Fitting an antibody to a helical surface of a UrcA family protein

A helical surface that mixes nonpolar and charged side chains poses a chemical problem: a binder must cover the greasy parts without stripping water from charges it cannot pair. The target here, a UrcA family protein from an Alphaproteobacteria bacterium, presented such a surface to an antibody Fv. All structures and binding effects described here were predicted by computation, and none was measured.

Target sequence: MSRQLTLQATLILFLSAGPSAACDPEEMINELRAQCRDAITSAVTLIEPLKPALAAPDRNTVESKIKEATELCNSDKYSDGYTVTAKLARFIGHLEARSGIAPQL

Starting Fv: VH: EVQLVESGGGLVQPGRSLTLSCGASGFDFHIYSMHWVRQAPGKGLEWVSGINPDGSRTGYADSVKGRFIISRDNAKNSLYLHMRSLTAEDTALYYCAKASLLNRLDSFSLDYWGQGTLVTVSS VL: QSVLTQPPSVSAAPGQKVAISCSGSTSIMSSDVLSWYQQFPGTAPKLLLYDVNKRASGIPDRFSGSKSGTSATLGITGLQTGDEAVYFCSTFDYSLYRMLFGGGTKLTVL

Binder residues carry H: or L: for the heavy or light chain, and target residues have no prefix. Numbering is sequential along each chain and follows no antibody scheme.

In the starting model, H:Asp28 lay against Thr70, H:His30 met Arg37 and Thr41, H:Ile31 covered Val44 and Ile66, and H:Ser33 hydrogen-bonded to Glu48. Beyond this CDR-H1 stretch, further contacts came from CDR-H2, CDR-H3 and CDR-L3. Each design was made from, and compared with, the best so far, called the incumbent.

For the H:Asp54→Arg variant, predicted affinity fell steeply relative to the incumbent. The aspartate, in CDR-H2, had rested on Thr45, whereas the variant could not be placed on the target with confidence. Greater length or reversed charge could have been responsible.

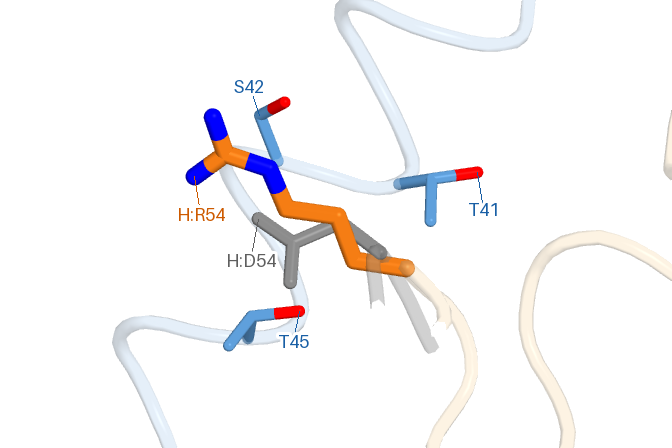
H:Asp54→Arg beside Thr41, Ser42 and Thr45, with the old side chain gray, the new one orange and target residues blue. In every panel, a dashed line is a polar contact in that particular model; the text goes by what most predictions agree on, which may be fewer bonds.

When the binder carried H:Ile31→Leu and L:Met99→Leu, its modelled affinity fell. H:Leu31 kept Ile66 but exchanged Val44 for Ile40, and H:His30 gained a hydrogen bond to Thr41. The CDR-L3 position made no lasting contact with either side chain. Isoleucine's branching may have fitted the nonpolar patch better, but neither edit was tried alone.

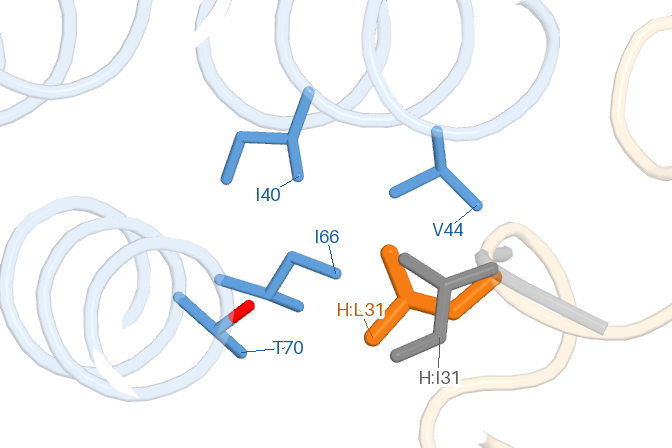
H:Ile31→Leu with Ile40, Val44, Ile66 and Thr70.

For the H:Ser33→Lys variant, the interface was predicted to bind far worse. Serine had hydrogen-bonded to Glu48, and although lysine could in principle pair with that carboxylate, no reliable complex emerged. The spacing probably suited a short hydroxyl side chain and left little room for a long one.

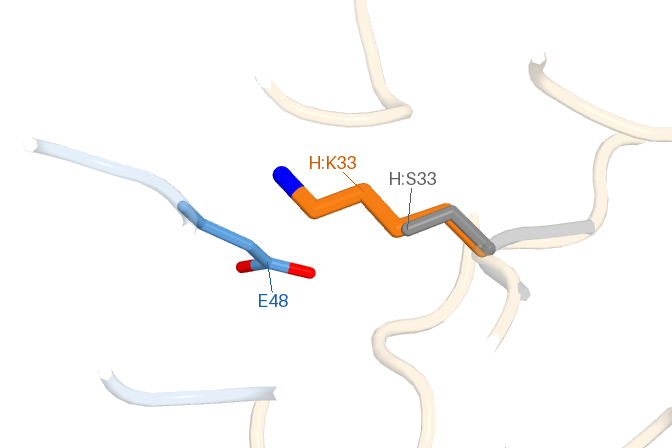
H:Ser33→Lys near Glu48, with the variant laid onto the earlier design's pose.

H:Asn52→Asp seemed to diminish computed affinity greatly. This CDR-H2 asparagine had only grazed Thr45 and Glu48, yet its replacement left the binding geometry uncertain. Since the two side chains are nearly the same shape, repulsion from Glu48 or loss of the amide's hydrogen-bond donor was a likely cause.

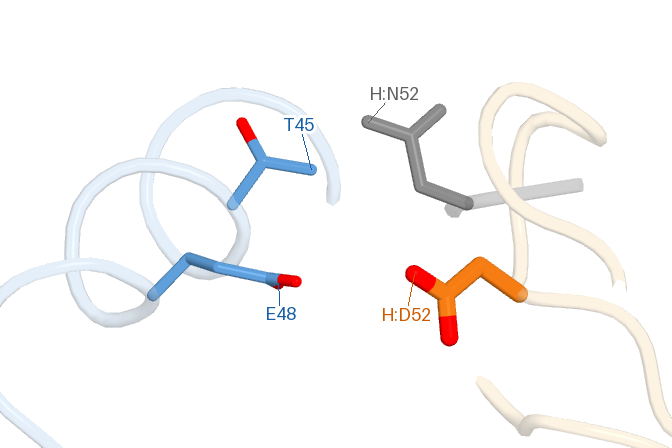
H:Asn52→Asp beside Thr45 and Glu48.

For the design with H:Asp28→Gly and L:Tyr94→Phe, predicted affinity dropped sharply. The aspartate had touched Thr70, and the CDR-L3 tyrosine had lain against Glu48 and Pro49. No dependable contacts could be assigned afterwards. One edit removed a side chain and freed the backbone, the other removed a hydroxyl, and their effects could not be separated.

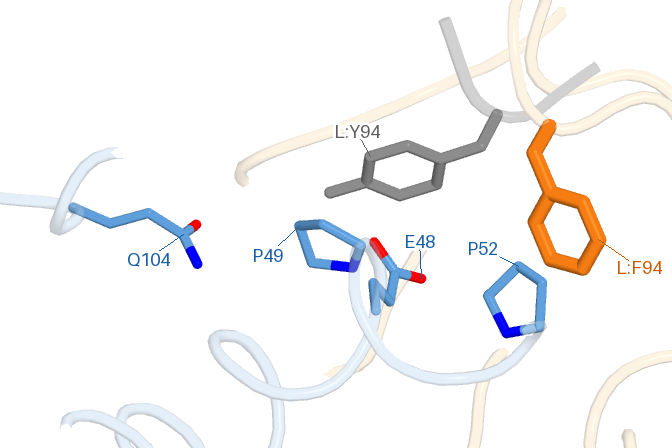
L:Tyr94→Phe with Glu48, Pro49, Pro52 and Gln104.

When the binder carried H:Asp54→Tyr, its expected affinity fell far below the incumbent's. The contact with Thr45 again gave way to an ill-defined complex. Because neutral tyrosine fared as arginine had, bulk or loss of the carboxylate explained both results better than positive charge alone.

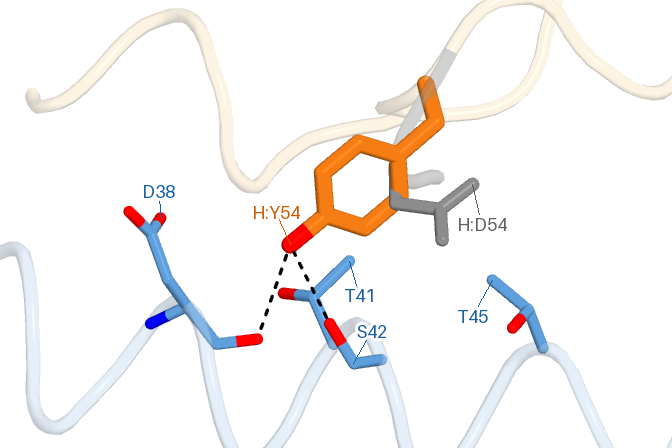
H:Asp54→Tyr with Asp38, Thr41, Ser42 and Thr45.

For the H:Leu105→Pro variant, the interface was predicted to bind better, and this design became the incumbent. The CDR-H3 leucine had leaned on the target's Leu54 and Arg59, while proline made no persistent contact. Elsewhere, H:His30 gained packing against Ile40 and hydrogen bonds to Thr41 and the Arg37 backbone. Proline restricts the backbone, so it may have favored a loop shape that seated the Fv better.

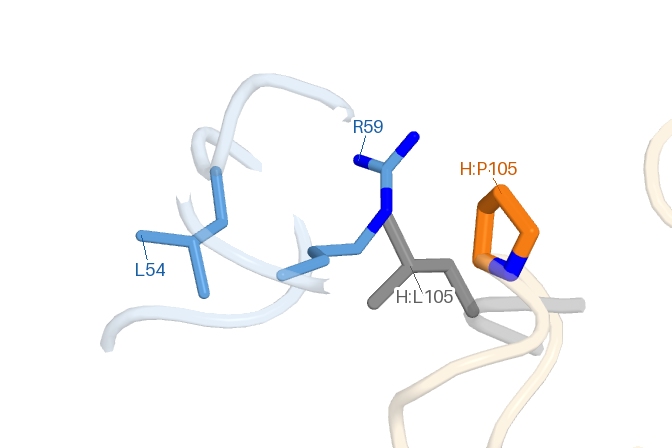
H:Leu105→Pro near the target's Leu54 and Arg59.

H:Asp28→Phe appeared to cut predicted affinity severely. In the new incumbent, the aspartate both touched Thr70 and hydrogen-bonded to Asn74. A bulky phenyl ring cannot make that bond, which may be why the variant found no convincing placement.

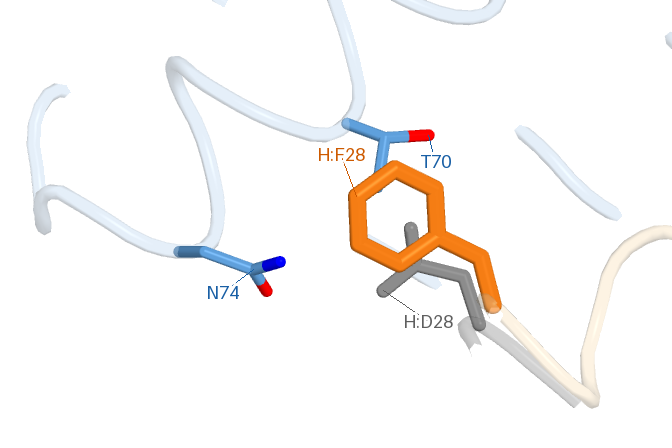
H:Asp28→Phe beside Thr70 and Asn74.

For the design with H:Asp28→Ser and H:Ser107→Met, computed affinity fell by a wide margin. The edits replaced the partner of Thr70 and Asn74 along with a CDR-H3 serine that had touched and hydrogen-bonded to Lys51, and the resulting complex was unreliable. Either loss could have mattered. Glycine, phenylalanine and serine together hinted that H:Asp28 was valuable, though only phenylalanine isolated the position.

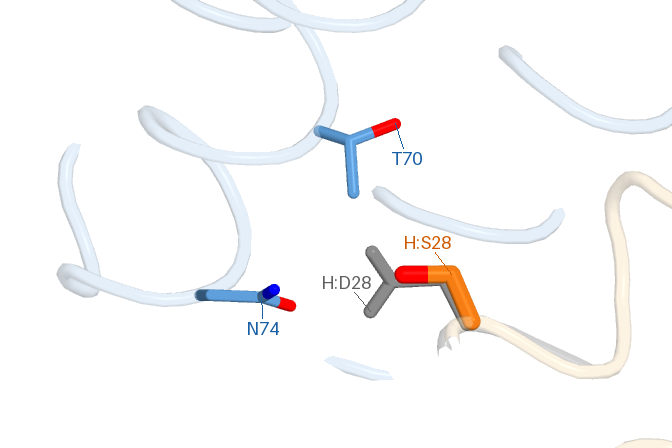
H:Asp28→Ser near Thr70 and Asn74, with the variant laid onto the earlier design's pose.

When the binder carried L:Tyr97→Trp, its predicted affinity declined. Both rings merely brushed Glu48, but the CDR-L3 neighbor L:Tyr94 lost its contact with Glu48 and picked up Pro52. The larger indole may have displaced that neighbor without adding a useful contact of its own.

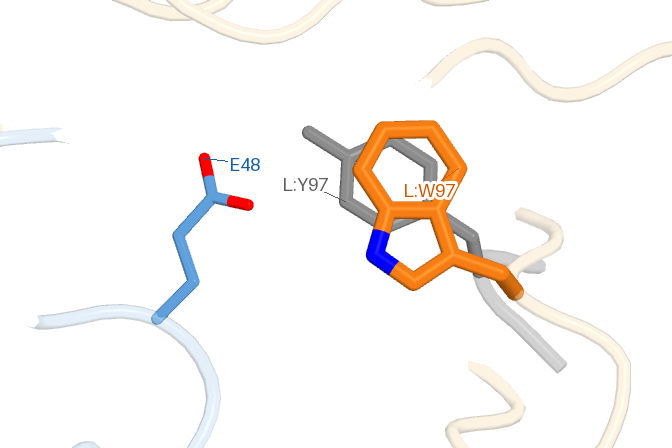
L:Tyr97→Trp near Glu48.

For the H:Leu101→Pro variant, the interface was predicted to bind about as well as before, and the incumbent stayed. In CDR-H3, leucine's packing against Glu63 gave way to a backbone hydrogen bond with Lys51. Meanwhile H:Asp28 lost its hydrogen bond to Asn74, and H:His30 lost those it had gained to Arg37 and Thr41. Gains and losses may have roughly cancelled.

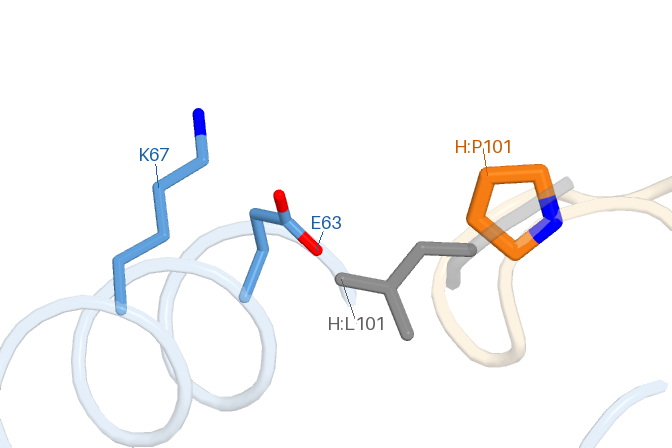
H:Leu101→Pro with Glu63 and Lys67.

H:Ser109→Asp seemed to enhance modelled affinity, and it joined H:Pro105 in the incumbent. Neither side chain at this CDR-H3 position held a contact with the target, and H:His30 actually gave up its added interactions with Arg37, Ile40 and Thr41. The contacts did not explain the gain, although an effect on loop shape or overall charge was possible.

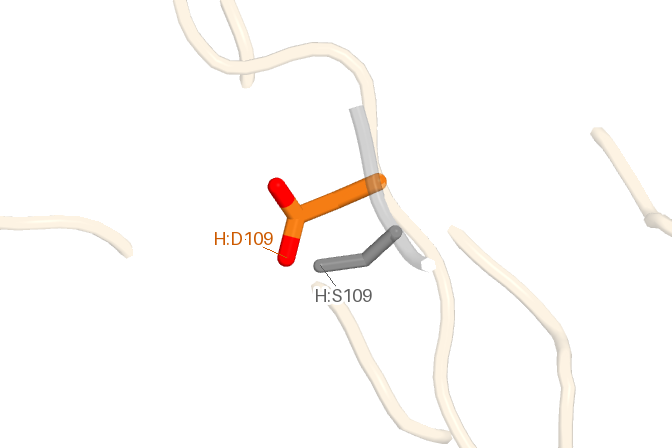
H:Ser109→Asp, with no target residue close enough to be drawn.

For the H:Leu101→Asn variant, predicted affinity fell steeply. Leucine only skimmed Glu63 in this incumbent, yet with asparagine the Fv had no well-defined position on the target. So light a contact hardly accounted for the loss. As proline had been tolerated in the previous incumbent, nonpolar character may have mattered more than leucine's exact shape.

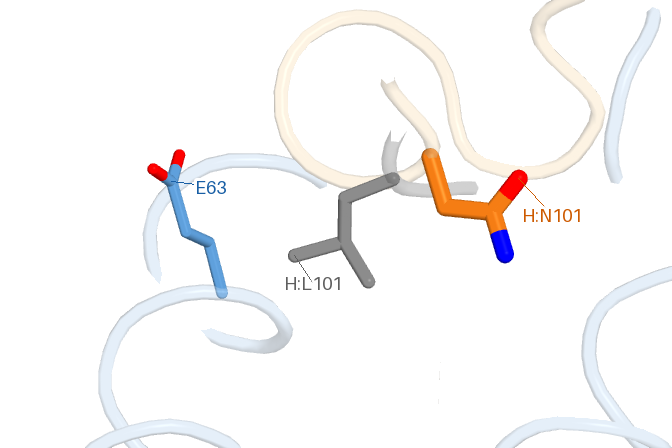
H:Leu101→Asn near Glu63.

When the binder carried H:Leu102→Asp, its computed affinity dropped a long way. This CDR-H3 leucine had nestled among Ile47, Lys51, Val62 and Glu63. Aspartate kept only a glancing contact with Glu63, and the binder shifted on the target. A carboxylate was probably a poor substitute because it is costly to bury against isoleucine and valine and is repelled by glutamate.

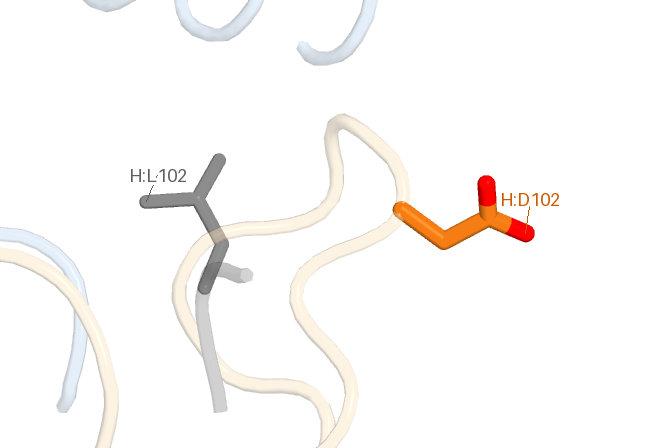
H:Leu102→Asp, with the old binder laid onto the new pose and no target residue close enough to be drawn.

For the design with H:Ser100→Gly and H:Arg104→Ser, the interface was predicted to bind better, and both CDR-H3 edits were kept. The arginine had lain against Lys51 and Arg59, with its positive charge close to that of Arg59. Its serine replacement made no stable contact, nor did H:Ser100 or H:Gly100. H:His30 recovered its added interactions with Arg37, Ile40 and Thr41, while H:Asn52 lost the packing and hydrogen bond it had by then formed with Glu48. Relief of charge repulsion was a plausible reason for the gain, but glycine's flexibility could also have contributed.

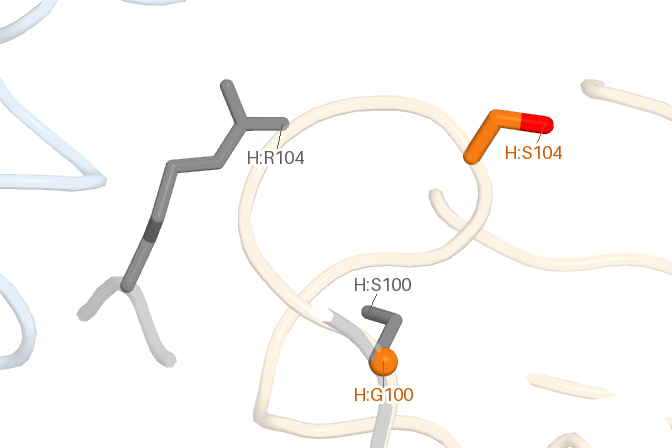
H:Arg104→Ser and H:Ser100→Gly, with the old binder laid onto the new pose and no target residue close enough to be drawn.

The best design overall thus carried H:Ser100→Gly, H:Arg104→Ser, H:Leu105→Pro and H:Ser109→Asp. It was predicted to bind far better than the start, with a confidently modelled interface. All four edits lay in CDR-H3 and none of the new residues held a steady target contact, which suggested that they acted indirectly.

Final Fv: VH: EVQLVESGGGLVQPGRSLTLSCGASGFDFHIYSMHWVRQAPGKGLEWVSGINPDGSRTGYADSVKGRFIISRDNAKNSLYLHMRSLTAEDTALYYCAKAGLLNSPDSFDLDYWGQGTLVTVSS VL: QSVLTQPPSVSAAPGQKVAISCSGSTSIMSSDVLSWYQQFPGTAPKLLLYDVNKRASGIPDRFSGSKSGTSATLGITGLQTGDEAVYFCSTFDYSLYRMLFGGGTKLTVL

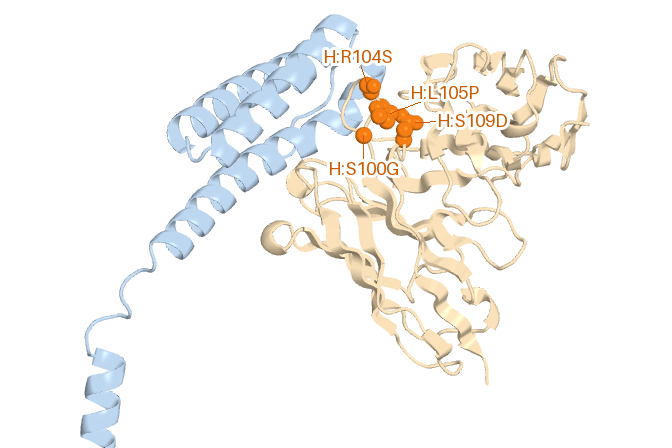
The whole final complex, with the target pale blue, the binder pale orange and the side chains that differ from the start as orange spheres.

Against this target, the predictions favored nonpolar contacts bordered by compact polar side chains. Aliphatic residues covered the greasy patches, with H:Ile31 on Val44 and Ile66, H:Leu101 on Ile66 and Glu63, and H:Leu102 on Ile47 and Val62. Around them, hydrogen bonds joined H:Asp28 to Asn74, H:His30 to Arg37 and Thr41, H:Ser33 to Glu48, and H:Asp54 to Thr45. In the final model H:Asn103 also bonded to Asn60, Glu63 and the Arg59 backbone, H:Asp106 formed a salt bridge with Lys51, H:Phe108 lay against that lysine, and L:Tyr94 covered Glu48 and Pro49, though no single edit tested these four.

The predictions disfavored large side chains in place of H:Asp28, H:Ser33 or H:Asp54, a bigger ring at L:Tyr97, an acid at H:Asn52 or H:Leu102, and a polar amide at H:Leu101. They favored keeping the contact residues and adjusting the CDR-H3 positions around them, possibly including the removal of positive charge near Arg59, where L:Lys54 still remained close.